The starting design is a 117-residue nanobody modelled against loops and helices of a CoA-binding domain-containing protein from Flavobacteriaceae. All structures and binding effects described here come from computation, not measurement.

Target sequence: MASKKTLVLGASLKSNRYSNLAINKLVSFNHDVVAIGLREGVVSGVKIETDVIDFEYIDTVTLYLNPTRQEQYYKYIVNLNPRRVIFNPGTENPEFYKILRQANIDMEVACTLVLLSTNQY

Starting design: QLQLVESGGGLVQAGGSLRLSCTASGSTDVMGWFRQGPGKEREFVAVILSKIDKTYYVDSVKGRFTISRDNAKNTLYLQMNSLKSEDTAVYYCAAIEYDDEGDEMYWGKGTRVTVSS

This is the structural model for those sequences.
Amino acid sequence: MASKKTLVLGASLKSNRYSNLAINKLVSFNHDVVAIGLREGVVSGVKIETDVIDFEYIDTVTLYLNPTRQEQYYKYIVNLNPRRVIFNPGTENPEFYKILRQANIDMEVACTLVLLSTNQY
Amino acid sequence: QLQLVESGGGLVQAGGSLRLSCTASGSTDVMGWFRQGPGKEREFVAVILSKIDKTYYVDSVKGRFTISRDNAKNTLYLQMNSLKSEDTAVYYCAAIEYDDEGDEMYWGKGTRVTVSS
């Protein structure tokens, strides 16, 4: 199974958080993972960065931020030029769908944990 | 703080059914069920987004489990049919909110489900 370099945006150090579970699952499936969140730390060997970093070769951005918090990242995510952006439950954002469509970036309304568990990631 | 209280767990034979309930102390948009089997990490089972009535399931429960919600009662349900021994776990109700740190999860105390053969 090919690795899909993934940015987890809205990452958390707390082991019972949705984004934390996602990082663990992504790593267990041998994906390269980078993460951005508010608190610096490490989850399953992945460092959580507190500032935007110009990561290269991001295949997938998976969002764990509400639409209001997504606004500051629109330009950043478009500049990363991923193949797709995944909107997890509670993060759906029609305004951002339009921006992604104009930038020819795929958007997917899905649960990352489900995609991984069903081999559809 | 949002409070979540689960009920409906118990002992059931394989092939049987149970209905879990979770009552929330307030309104929230995203609720779900997670479970933790013996010696395993907590895993995703199902989630419902109440605003657009959209549901997601882990593949192992599709067609057997149905998540639903009564918004008037702030109550989340999980109908579990055709139960298997691998469904044995403590089932946790969760509410998922997104804040400055990303996601925030509120958890209930859990309700135990034991499926015997």
């Amino acid at each position: 199974m090919a690795s899909k370099k993934t940015l987890v945006l809205g990452a958390s150090l707390k082991s019972n958080r949705y984004s934390n579970l996602a990082i663990n699952k992504l790593v267990s499936f041998n994906h390269d993972v980078v993460a951005i969140g508010l608190r610096e730390g490490v989850v399953s060997g992945v460092k959580i960065e507190t500032d935007v970093i110009d990561f290269e070769y991001i295949d997938t951005v998976t969002l764990y931020l509400n639409p209001t918090r997504q606004e500051q990242y629109y330009k950043y995510i478009v500049n990363l030029n991923p193949r797709r952006v995944i909107f997890n439950p509670g993060t759906e954002n029609p305004e951002f769908y339009k921006i992604l469509r104009q930038a020819n970036i795929d958007m997917e309304v899905a649960c990352t944990l489900v995609l991984l568990s069903t081999n559809q990631y | 703080q949002l409070q979540l209280v689960e009920s409906g767990g118990g002992l059931v034979q394989a092939g049987g059914s149970l209905r879990l309930s979770c009552t929330a102390s307030g309104s929230t948009d995203v609720m779900g069920w997670f479970r933790q089997g013996p010696g395993k990490e907590r895993e995703f089972v199902a989630v419902i987004l109440s605003k657009i009535d959209k549901t997601y399931y882990v593949d192992s429960v599709k067609g057997r489990f149905t998540i639903s919600r009564d918004n008037a009662k702030n109550t989340l349900y999980l109908q579990m049919n055709s139960l298997k021994s691998e469904d044995t776990a403590v089932y946790y109700c969760a509410a998922i909110e997104y804040d400055d740190e990303g996601d925030e999860m509120y958890w209930g105390k859990g309700t135990r489900v034991t499926v015997s053969s």

Numbering is sequential along each chain and follows no antibody scheme. In the binder's long CDR3 loop, Y98 lies against target Y64, L65, N66, G90 and T91, while D103 hydrogen-bonds to target R17, Y18 and S19. Binder D100, E101 and E104 form salt bridges with target R69, R39 and R17, respectively. Elsewhere, binder V30, V47 and Y56 gather around target P89, and binder F44 covers target C111, L113 and V114. Each variant is built on and compared with the current lead, initially this design.

Note on I to T at position 96 with G to H at position 102: predicted binding drops sharply. In the lead, binder I96 rests on target Y18, and binder G102 grazes target G10, Y64 and L65. The variant cannot be placed reliably, so lost hydrophobic contact and crowding by histidine are only possible explanations.

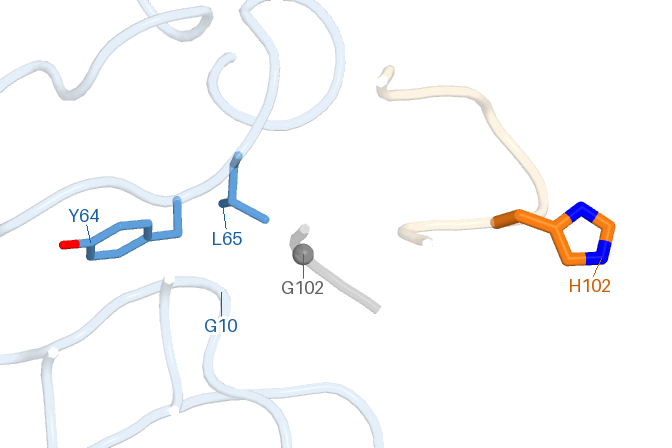
G to H at position 102, laid onto the earlier pose, with the old residue gray, the new orange, and target G10, Y64 and L65 blue. The close-ups each come from a single predicted structure, whose polar contacts are dashed; only those that persist from model to model count as bonds in the text.

If L to T at position 49 and Y to R at position 56 are engineered into this binder, the target is expected to find it a much looser partner. Binder L49 only skirts target G90 and E92, whereas binder Y56 sits on target P89, A110 and C111. Arginine may suit that nonpolar patch poorly, but no dependable model shows the new contacts.

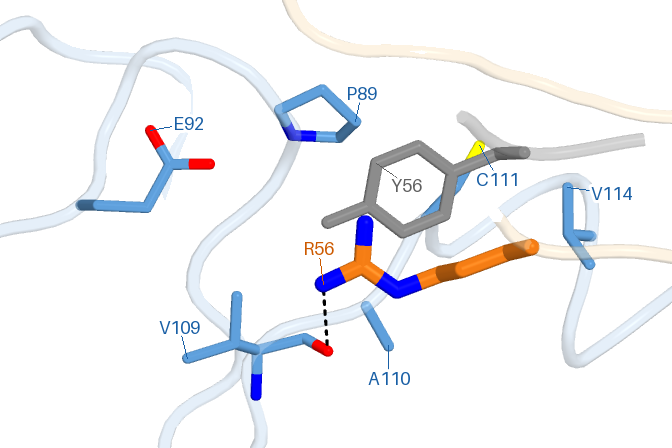
Y to R at position 56, beside target P89, A110 and C111.

The variant with Y to L at position 98 and E to S at position 101 is predicted to bind far less tightly than the current lead. Its placement is uncertain. However, leucine cannot reproduce the tyrosine's hydrogen bond to the backbone of target P89, and serine cannot keep the salt bridge to target R39.

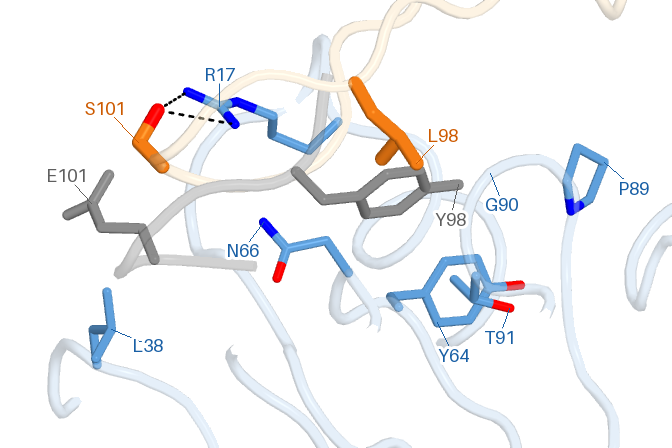
Y to L at position 98 and E to S at position 101, with target L38, Y64, N66 and P89.

K to E at position 54 with Y to F at position 56 likely makes the nanobody a much looser binder. The first mutation reverses a charge near target V109, and the second removes the hydroxyl from the ring on target P89. Keeping an aromatic ring is thus insufficient in this pairing, though the lack of a credible pose leaves the cause open.

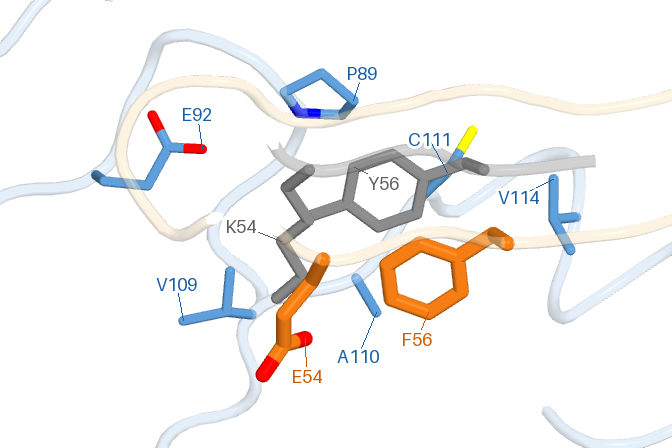
K to E at position 54 and Y to F at position 56, near target P89, V109 and C111.

Y to W at position 56 with G to L at position 102 is likely a large setback. Both add bulk, one at target P89, A110 and C111, the other beside target G10, Y64 and L65. Either site might lack room, but the modelled complex is too uncertain to tell.

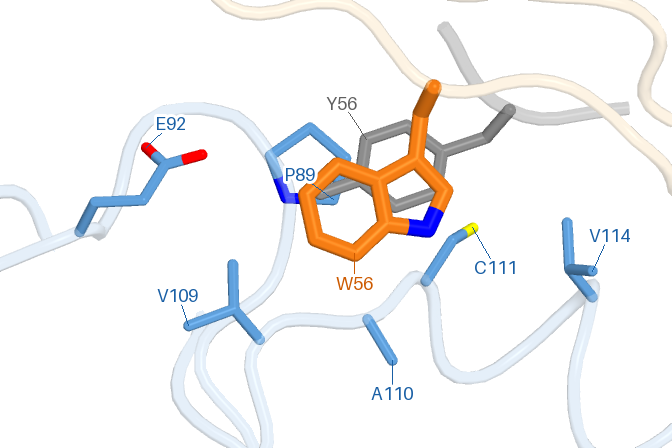
Y to W at position 56, with target P89, A110 and C111.

Note on D to P at position 100 with M to F at position 105: computed binding falls steeply, and no trustworthy pose emerges. Proline removes the charge that pairs with target R69 and restricts the loop's backbone. Phenylalanine may also fit target R17 and Y18 less readily than flexible methionine.

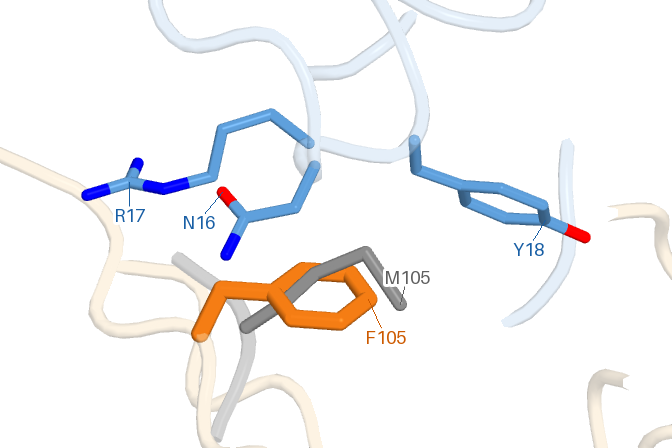
M to F at position 105, laid onto the earlier pose beside target N16, R17 and Y18.

If Y to I at position 56 and M to W at position 105 are introduced, the target is predicted to find the binder a far looser partner. The ring on target P89 disappears, and a bulky one replaces the methionine against target R17 and Y18. Poor shape matching is plausible at either site, although the new arrangement is unresolved.

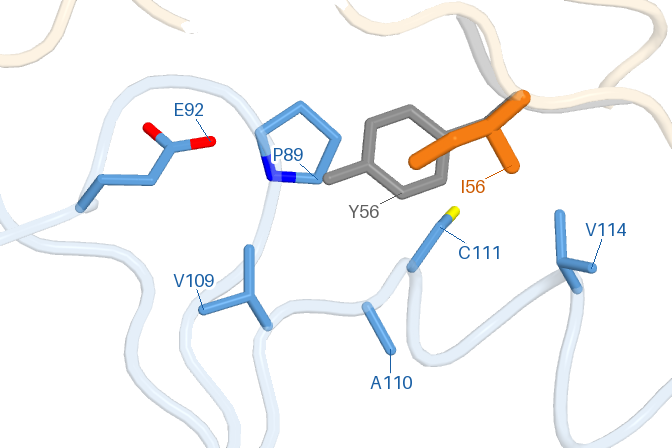
Y to I at position 56, laid onto the earlier pose beside target P89, A110 and C111.

The variant with L to S at position 49 and E to D at position 104 is predicted to bind more tightly and becomes the current lead. Binder S49 brushes target E92, and the shorter D104 retains the salt bridge to target R17. Binder I52 now meets target E92, although binder D29 also comes close to that like charge. A small readjustment may explain the gain, which cannot be assigned to either mutation alone.

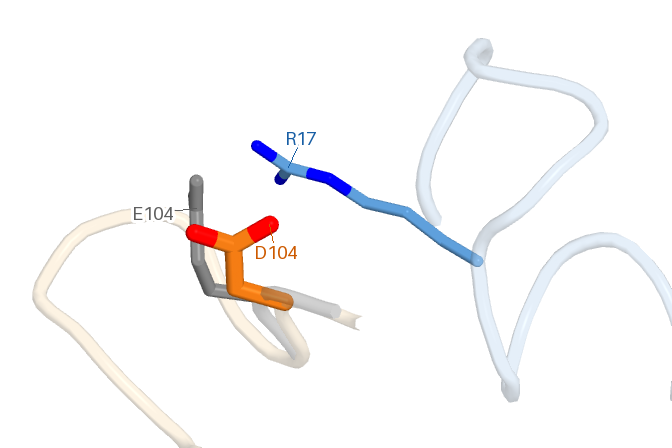
E to D at position 104, beside target R17.

T to A at position 55 with D to Y at position 100 likely makes the binder looser than the current lead. Binder position 55 has no lasting target contact either way. Binder D100 only grazes target L38 and R69 in this lead, while Y100 forms a backbone hydrogen bond to that arginine. Binder S49 also gains a hydrogen bond to target E92, so the contacts do not explain the decline.

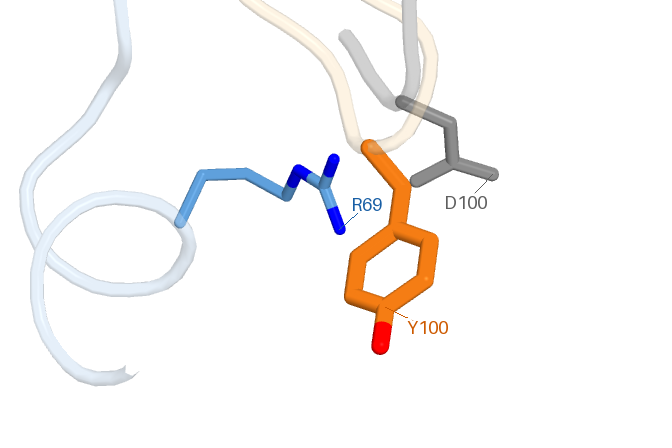
D to Y at position 100, beside target R69.

T to A at position 55 with E to S at position 101 is likely a wash, and the lead is unchanged. Serine gives up the salt bridge to target R39 and only skims target L38 and R69, while binder V47 loses its packing against target P89. This suggests that the exposed salt bridge contributes little.

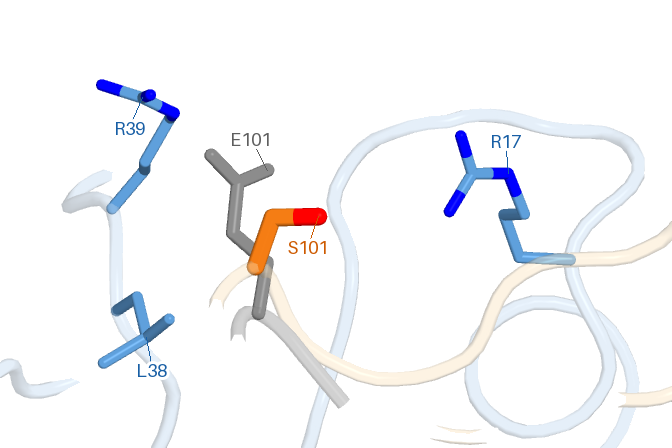
E to S at position 101, with target R17, L38 and R39.

Note on K to I at position 54 with D to Y at position 99: modelled binding goes down. Isoleucine trades a hydrogen bond to the backbone of target V109 for contact with target C111 and V114. The tyrosine settles against target L65, N66 and G90. However, the binder shifts and its F44 leaves target C111, L113 and V114, a loss that may outweigh the new contacts.

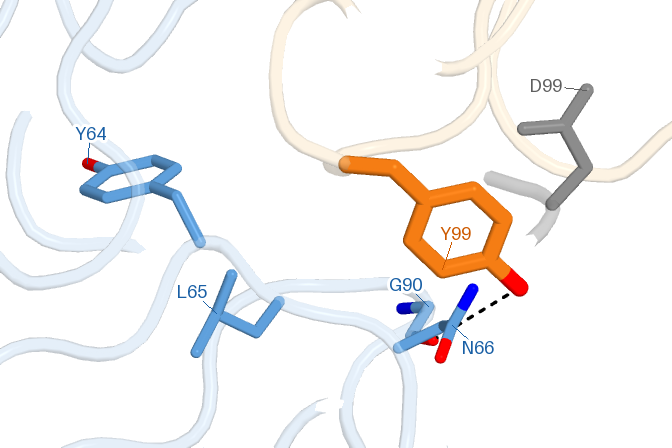
D to Y at position 99 near target L65, N66 and G90, with the old binder laid onto the new pose.

If E to A at position 101 and D to L at position 104 are engineered in, the target is expected to find the binder a tighter partner, and both are carried forward. The salt bridges to target R39 and R17 vanish, leaving light contact with target L38 and R17, while binder D100 regains its bridge to target R69. Removing two acids from a strongly acidic loop may ease internal repulsion or the cost of shedding water.

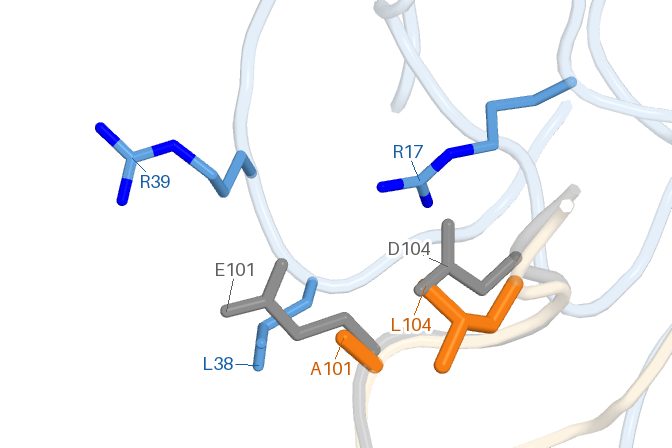
E to A at position 101 and D to L at position 104, with target R17, L38 and R39.

The variant with D to S at position 29 and Y to F at position 98 is computed to bind less tightly than the current lead. Serine removes the like charge near target E92, and phenylalanine preserves the ring's packing. However, the hydroxyl's bond to the backbone of target P89 is lost, as is the bridge from binder D100 to target R69. These losses may outweigh new hydrogen bonds from binder S49 and K51 to target E92.

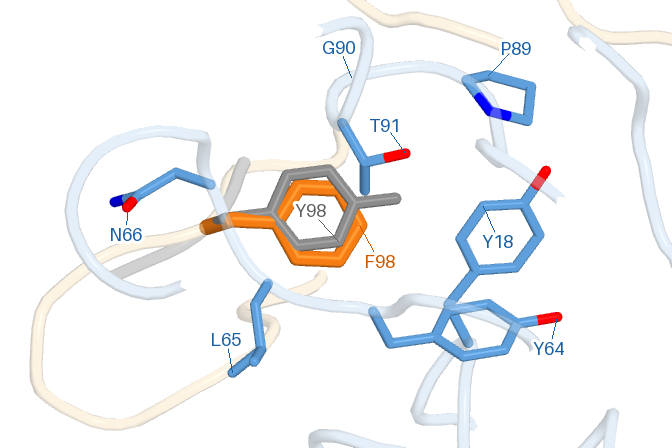
Y to F at position 98, among target Y18, Y64, N66 and P89.

V to W at position 30 with Y to Q at position 98 likely makes the nanobody a far looser binder. Tryptophan still touches target P89, but glutamine retains only target N66 and G90 of the tyrosine's partners. The binder moves, separating its F44 from target C111 and its V47 from target P89. Added bulk and the missing ring could both contribute.

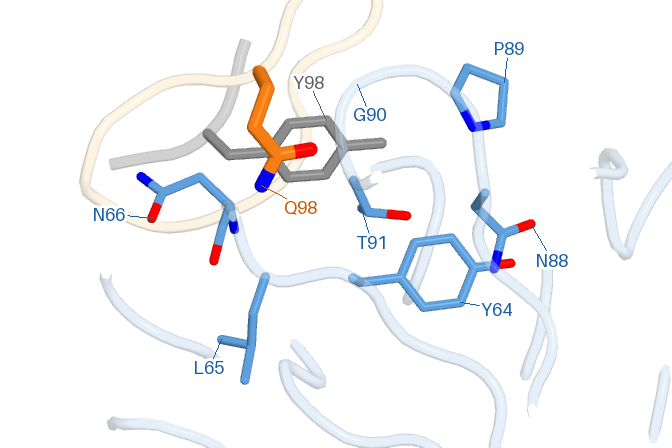
Y to Q at position 98, among target Y64, N66, P89 and G90.

Y to L at position 98 with D to T at position 99 is likely a setback. Leucine keeps the backbone hydrogen bond to target N66 but loses the packing on target Y64 and L65 and the bond to target P89. Threonine, like the aspartate, stays marginal to the interface. Binder D100 also loses its bridge to target R69, and binder D103 its packing on target Y18, suggesting a less well seated loop.

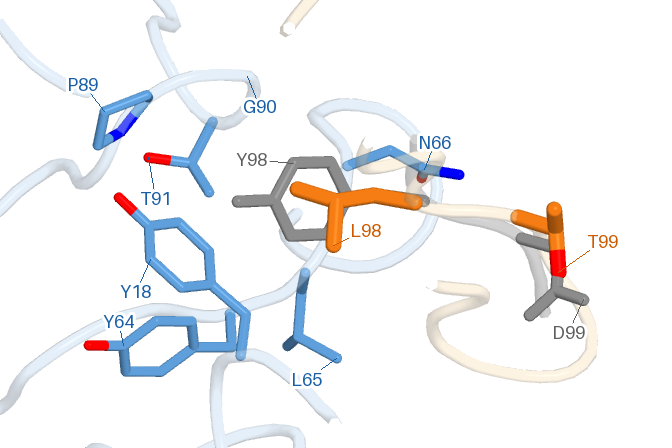
Y to L at position 98 and D to T at position 99, with target Y64, L65, N66 and P89.

Note on K to S at position 51 with D to G at position 53: predicted binding falls markedly. Neither original residue holds a steady target contact. Binder S51 and S49 gain hydrogen bonds to target E92, and binder D29 is no longer near that charge, so the contacts leave the loss unexplained. Glycine might make this binder loop too flexible.

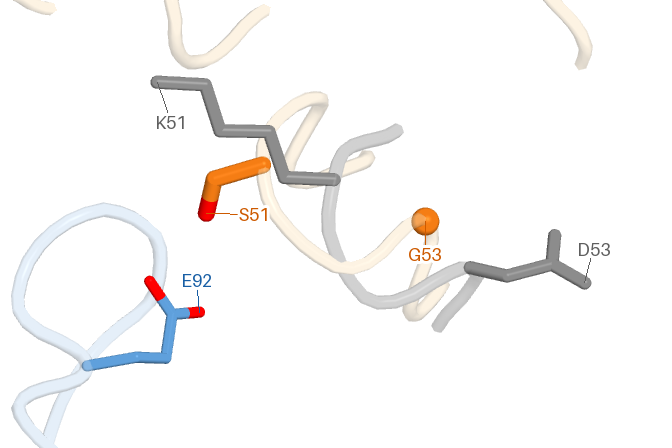
K to S at position 51 and D to G at position 53, with target E92.

If D to G at position 53 and L to D at position 104 are introduced, the target is predicted to find the binder a much looser partner. Aspartate restores the salt bridge to target R17, while binder D100 loses its bridge to target R69. Binder position 53 still makes no steady contact. Its glycine appears in two large losses, which casts suspicion on it without isolating its effect.

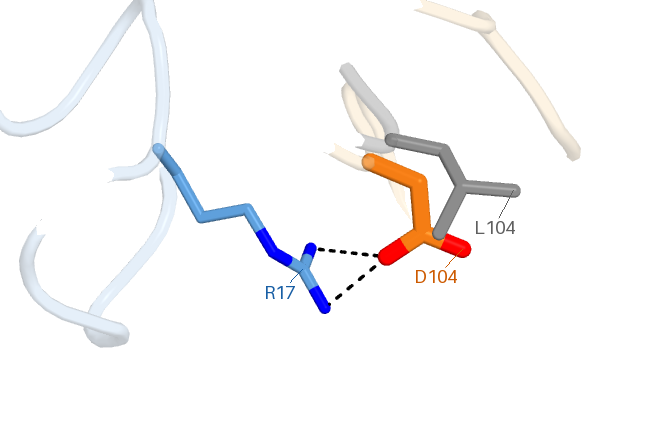
L to D at position 104, beside target R17.

The best design overall carries L to S at position 49, E to A at position 101 and E to L at position 104, the last by way of aspartate. Its predicted binding is far better than that of the start, and its interface is modelled with moderate confidence.

Final design: QLQLVESGGGLVQAGGSLRLSCTASGSTDVMGWFRQGPGKEREFVAVISSKIDKTYYVDSVKGRFTISRDNAKNTLYLQMNSLKSEDTAVYYCAAIEYDDAGDLMYWGKGTRVTVSS

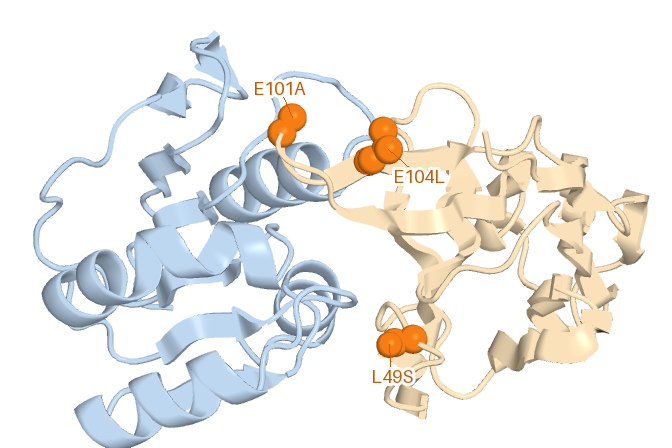
The final complex, with the target pale blue, the binder pale orange and side chains that differ from the start as orange spheres.

Against this target, the predictions favor a tyrosine at binder position 98, with its ring against target Y64, L65, N66, G90 and T91 and its hydroxyl bonded to the backbone of target P89. They also favor nonpolar and aromatic cover, with binder V30, V47 and Y56 on target P89 and binder F44 on target Y18, C111, L113 and V114. The preferred model keeps two well-placed acids, binder D103 hydrogen-bonding to target R17, Y18 and S19, and binder D100 pairing with target R69. More salt bridges are not necessarily better, since small neutral residues at binder positions 49 and 101 and leucine at 104 make up the best predicted combination.

The predictions argue against replacing binder Y56 or Y98, displacing F44, putting glycine at position 53, or adding bulky side chains at 99, 100, 102 or 105. Because every variant pairs two mutations, these preferences at single positions remain inferences.